Student: How can a nanobody grip a site where aromatic rings and methionines lie among charged and polar side chains? The target is a DUF2358 domain-containing protein from Cyanophyceae.

Target: MDILSTLREDYARFPENQTYSIYAEDMTFADPMMRVQGRKQYQDMIHFLATWFQNIRLELHEMEQQGQVIHTRWTMGWTAPLPWRPRVTVTGRSELMVNETGQINRQIDYWDCSRWDLLRQHLPWGA

Starting nanobody: QVQLVESGGGLVQAGGSLRLSCAASGFTLSTAFVAWYRQAPGKEREWVAAIPVAGNIKRYADSVKGRFTISRDNAKNTVYLQMNSLKPEDTAVYYCNVWRFDDGGMLLLYWGQGTQVTVSA

Predicted structure:
């Protein structure tokens, strides 16, 4: 199974049953809120999201590979674990770098909003 | 200089109880996402229970609901896992897991060293 087909399936079922074998053991991940080092910590991050956020939906809009870089565009939403159950949505893109053995060794996520904008969505009132 | 120390594990007969503790130093647990995980020999680590920063929304894996209770003592900077009606299937190393915000607003991950729980038939 090629990596693009695997990623499409993984995005469709995010955060469930992700295919961690397509990631290099020493991969890195970064987004505006966090950085993780290694595939094991990446798994820990996915479990954290699944543990604390409900009704996670990841919508893949575009996916294409240019050289050794896979580019995706997506929207992710979730319900945060606060008494007023805020619905939080972020649109962004990912750059996934594929190494010589065909595994992802670096992923960088960019959001269309700032992390302040994301945190503001958690407020119960219009602030 | 963040440290997480689990304690309270041991050997117990089926049907018995244990209380695990996760004590933190170097940061305040009341402002962190705290969870318990466990890993049995030859198996992958699995999530058990979680307690949020705000509110009293506690979450449990289906396999432990009604038997385990997670709680927090802010004065002692400690999170507890009360385990009742223990079964041999609960035998595992139990780990404290923490995600916390640093001063710059970044989420950081911490794991404890683990404490062994053994439940005999």

Tutor: It must make contacts that repay the cost of displacing water. Every structure and outcome here is computed, and only experiments could confirm them. Numbering runs sequentially along each chain, without an antibody scheme. Each round mutates the best nanobody so far, the parent.

Student: Round 1 combines P52I in CDR2 with W99L and M106D in CDR3. What happens?

Tutor: P52 touches target W52, W99 spans target M34, D44, M45 and F48, and M106 meets target P32, M33 and M34. The variant ranks far worse, with no reliable binding pose. Shrinking the tryptophan or putting a charge among methionines could be responsible, but their effects can't be separated.

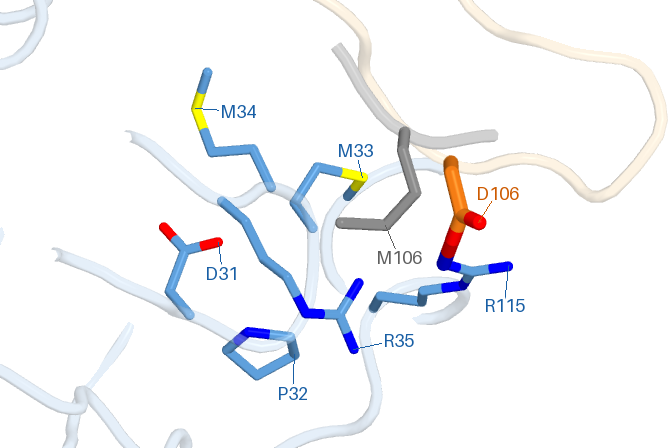
M106D near target P32, M33 and M34, with the old side chain gray, the new one orange and target residues blue. Each close-up shows one of several predicted models, with close polar atoms joined by dashes; a bond that most other predictions lack is treated as absent in the text.

Student: What about P52L alone in round 2?

Tutor: Replacing that proline beside target W52 ranks better, giving a new parent. Leucine keeps the contact, and binder I57 now reaches the same ring. A larger nonpolar side chain probably covers it more fully.

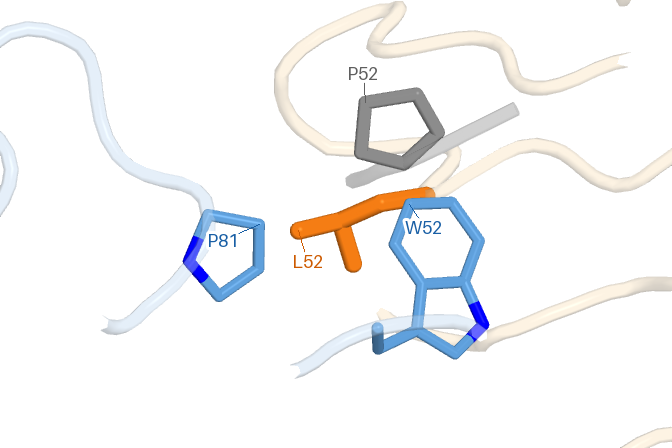
P52L beside target W52 and P81.

Student: Round 3 makes F101L, G104D and L109M, all in CDR3.

Tutor: F101 rests on target M33, the G104 backbone hydrogen-bonds to target R115, and L109 meets target Q41 and D44. This variant is expected to be a stronger binder, so all three carry forward. L101 now touches target L119, D104 keeps the backbone bond, and M109 retains only target Q41. Binder M106 trades target P32, M34 and R35 for R115. Aspartate may complement that arginine's charge, though no single mutation can take the credit.

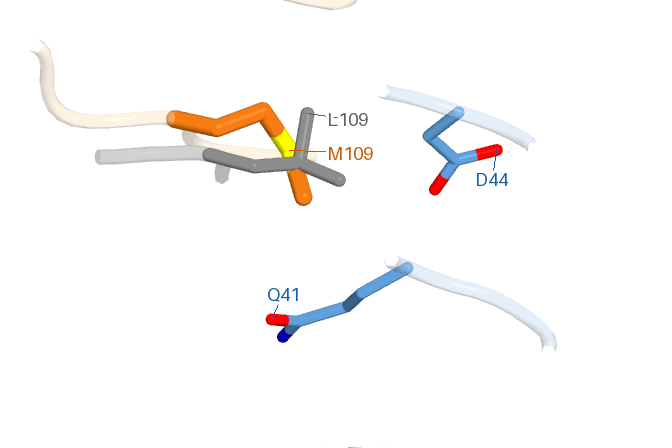
L109M beside target Q41 and D44.

Student: How do I57R and L101R fare in round 4?

Tutor: I57 in CDR2 leans on target W52, and L101 on target L119. The pair ranks far worse, and the nanobody can't be placed with confidence. Both mutations bring charge to hydrophobic contacts, where stripping water from arginine is probably costly.

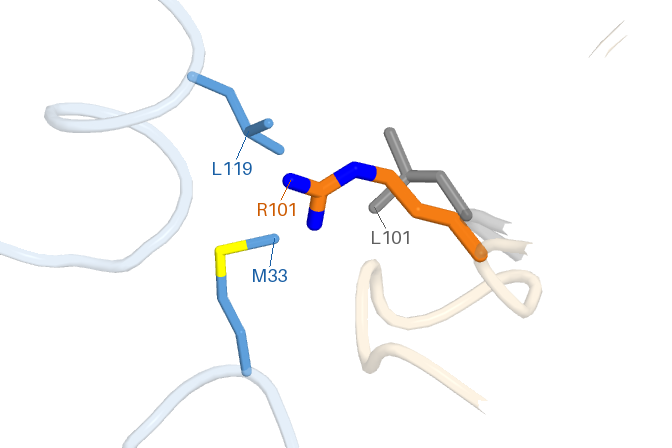
L101R near target M33 and L119, with the variant laid onto the parent's pose.

Student: Round 5 tries L52N.

Tutor: The leucine lies against target W52, and replacing it is expected to give a weaker binder. Asparagine still touches that ring, but binder R59 loses it, while binder F33 gains target P81. Since asparagine is close to leucine in size, its polarity is the likely drawback.

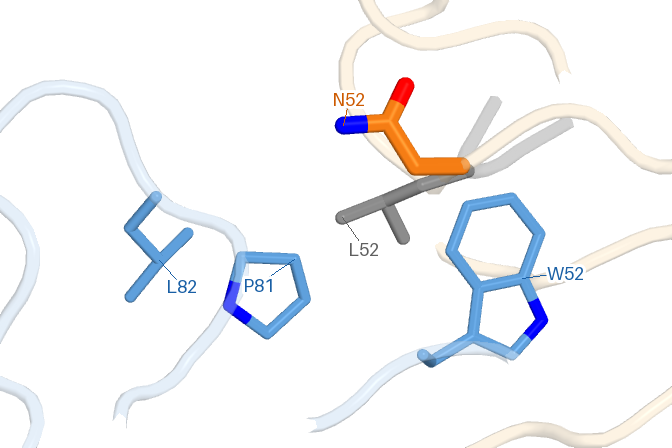
L52N near target W52, P81 and L82.

Student: And L52N with L108Q in round 6?

Tutor: L52 contacts target W52, whereas L108 in CDR3 has no consistent partner. This also ranks worse than the parent. N52 stays on the tryptophan and Q108 finds no lasting contact. The shifts at binder F33 and R59 recur, M106 gains target P32, and L107 loses target F48. The asparagine alone could account for the decline.

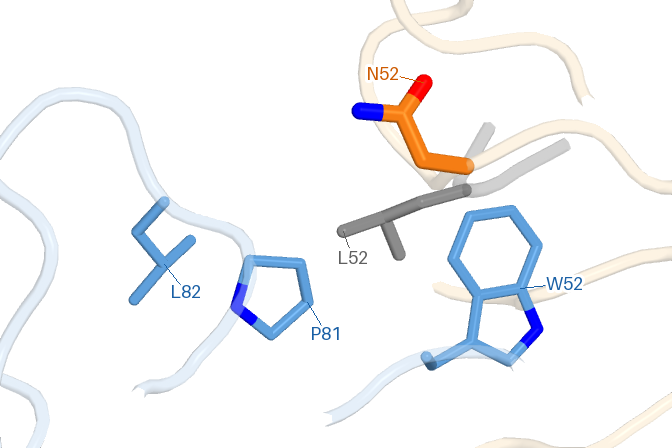
L52N with target W52, P81 and L82.

Student: Round 7 pairs L52N with L101F.

Tutor: These leucines touch target W52 and L119, respectively. The result ranks far worse. N52 keeps its partner, F101 switches to target M33, and binder M106 regains target P32 and M34. Because the drop exceeds that from L52N alone, phenylalanine at 101 seems to add a cost, perhaps by abandoning target L119.

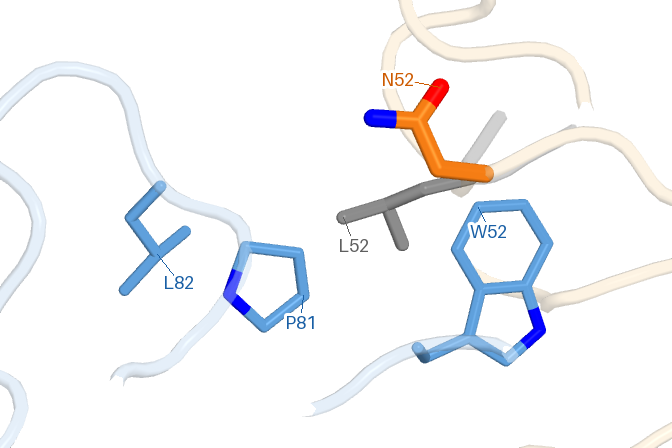
L52N alongside target W52, P81 and L82.

Student: What do L52F and G55F do in round 8?

Tutor: L52 sits on target W52, while G55, also in CDR2, makes no persistent contact. The variant ranks better and becomes the parent. F52 touches target W52, P81 and L82, and F55 covers target L82, P83 and W84. Binder F33 gains target P81, although R59 loses a hydrogen bond to the target T51 backbone and L107 loses target F48. Together, the rings probably help by burying a hydrophobic target loop.

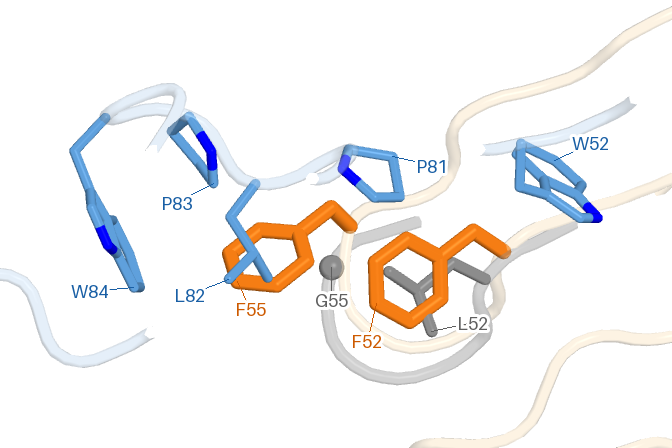
L52F and G55F with target W52, P81, L82, P83 and W84.

Student: Round 9 brings F33T, G105P and M109A.

Tutor: F33 in CDR1 contacts target F48, W52 and P81. In CDR3, G105 grazes target M33, R115, W116 and L119, and M109 meets target Q41. A much weaker binder is expected. P105 rests against target R115 and W116, but T33 loses target P81 and A109 has no stable partner. Binder I57 also leaves target W52, and M106 leaves target R115. The smaller side chains may leave gaps, or proline may strain the loop.

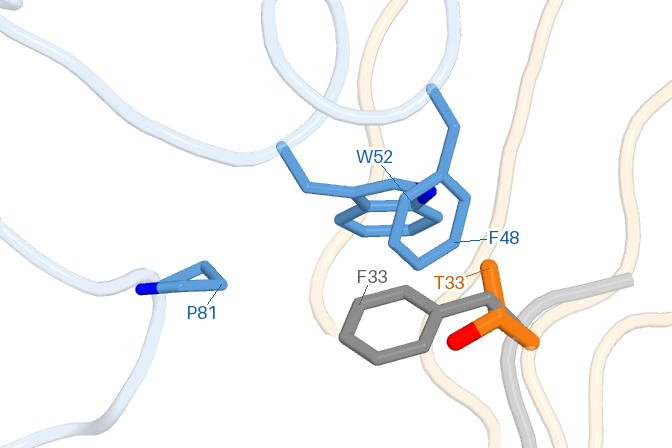
F33T near target F48, W52 and P81.

Student: What about F33Y and F55L in round 10?

Tutor: F33 touches target F48, W52 and P81, and F55 lies along target L82, P83 and W84. The pair ranks worse. Y33 loses target P81 and L55 loses target W84, while binder M106 gains target P32. The hydroxyl may suit these nonpolar surroundings poorly, or leucine may lack the reach.

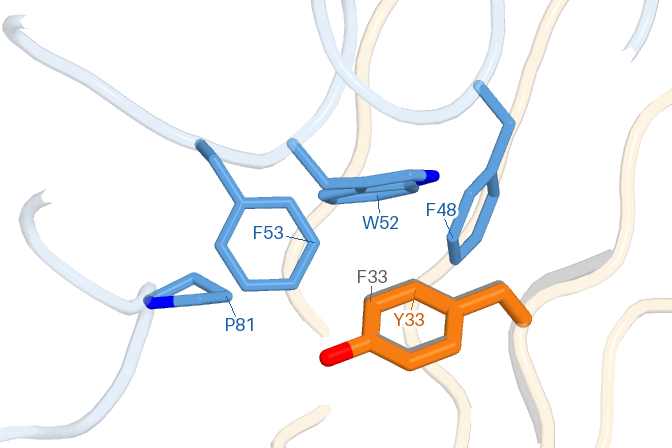
F33Y among target F48, W52, F53 and P81.

Student: Round 11 is M106I.

Tutor: This CDR3 methionine touches target M33 and R115. The ranking is essentially unchanged, so the parent stays. Isoleucine keeps both contacts, suggesting that another aliphatic side chain can serve. Framework R45 is no longer close to the like charge of target K40, without evident benefit.

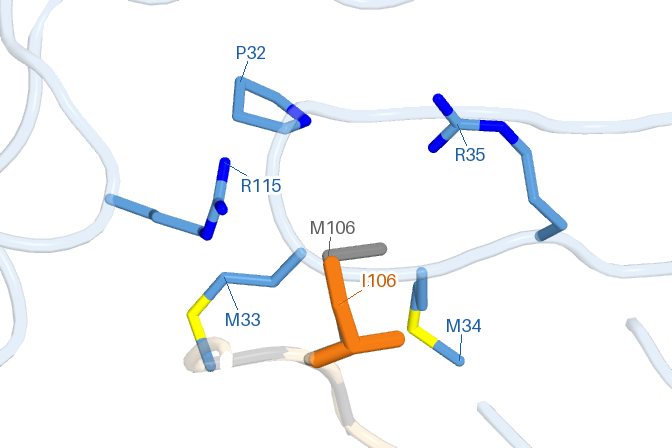
M106I near target M33 and R115.

Student: And L107V in round 12?

Tutor: L107 in CDR3 touches target M34 and forms a backbone-to-backbone hydrogen bond with target M33. The variant ranks about level and isn't kept. Valine preserves both interactions and also nestles against target M33, while binder M106 gains target P32. The tolerance plausibly reflects a bond that needs no particular side chain.

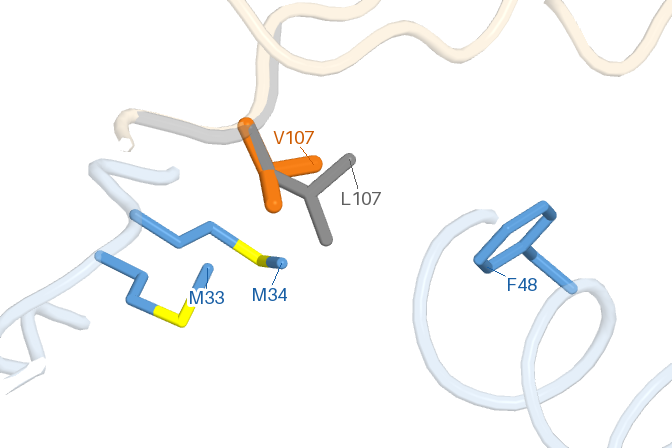
L107V beside target M33, M34 and F48.

Student: Round 13 combines R59Y, L101F and M106L.

Tutor: R59 in CDR2 contacts target W52, L101 meets target L119, and M106 touches target M33 and R115. The combination is expected to be a weaker binder. Y59 keeps its contact and adds a hydrogen bond to target Q54, L106 keeps both partners, and binder L107 regains target F48. F101 again swaps target L119 for M33, making it a suspect as in round 7, though it isn't isolated here.

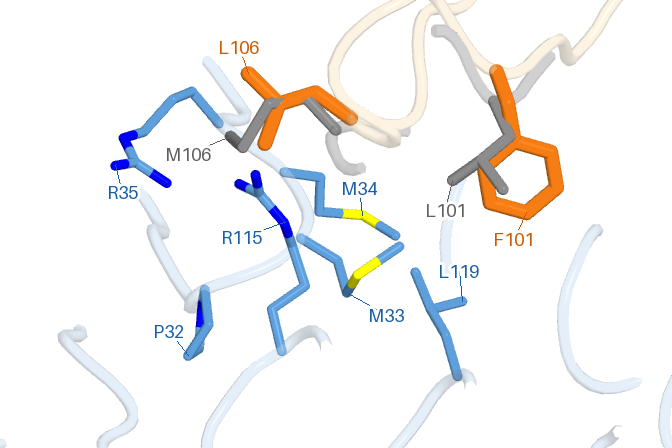
M106L and L101F near target M33, R115 and L119.

Student: How do I51V, F55Y and L107V do in round 14?

Tutor: I51 in CDR2 only brushes target W52, F55 covers target L82, P83 and W84, and L107 engages target M33 and M34. The variant ranks about the same, leaving the parent in place. V51 stays marginal and V107 behaves as before. Y55 loses target W84, and framework W111 no longer lies against target D44. Contact with target W84 thus seems dispensable, at least with a ring still on its neighbors.

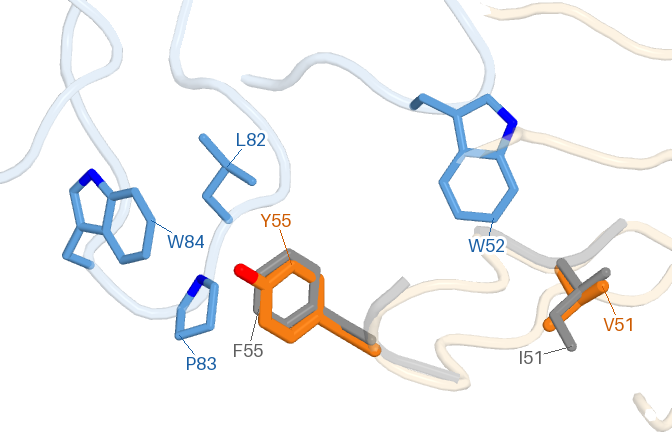
F55Y and I51V with target W52, L82, P83 and W84.

Student: Round 15 tries R59A.

Tutor: The arginine lies against target W52. Trimming it leaves the ranking much as it was, and the parent stays. Alanine makes no sustained contact, so the arginine probably contributes little overall.

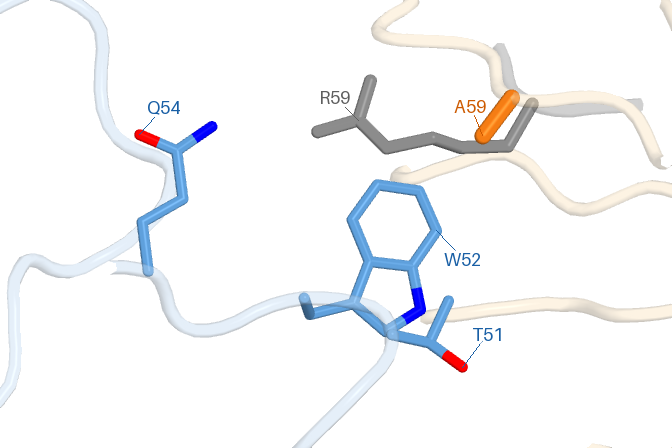
R59A near target T51, W52 and Q54.

Student: Which design comes out best?

Tutor: The round 8 design, carrying P52F, G55F, F101L, G104D and L109M. It ranks far better than the start, and its interface is predicted with confidence.

Its sequence: QVQLVESGGGLVQAGGSLRLSCAASGFTLSTAFVAWYRQAPGKEREWVAAIFVAFNIKRYADSVKGRFTISRDNAKNTVYLQMNSLKPEDTAVYYCNVWRLDDDGMLLMYWGQGTQVTVSA

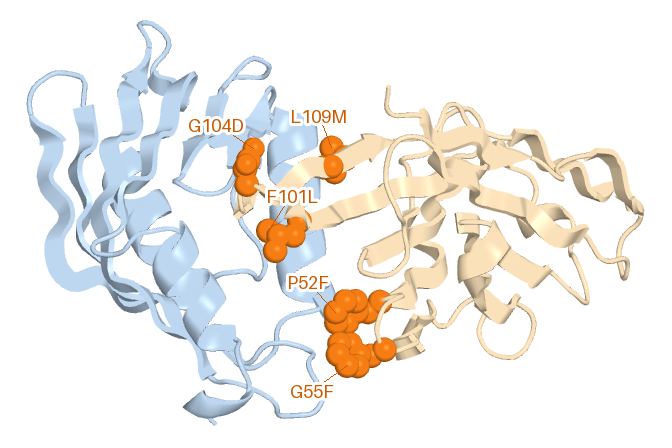
The final complex, with the target pale blue, the binder pale orange and side chains that differ from the start as orange spheres.

Student: So what does this target want from a binder?

Tutor: The predictions favor broad hydrophobic coverage of target F48, W52 and the loop from P81 to W84. On the binder, that means phenylalanine at 33, a large nonpolar residue at 52, an aromatic ring at 55 and isoleucine at 57.

In CDR3, they favor keeping W99 across target M34, M45 and F48, leucine at 101 against target L119, and backbone hydrogen bonds from 104 and 107 to target R115 and M33. D104 and M109 belong to the favored combination, though their separate worth is unknown. Framework Y37 and W111 hydrogen-bond to target H47 and D44, but no mutation tests them. Binder 106 accepts isoleucine, 107 valine and 59 alanine.

The predictions argue against asparagine at 52 and probably phenylalanine at 101. Less certainly, because those mutations come in groups, they discourage charges at 57, 101 and 106, and shrinking the rings at 33 and 99.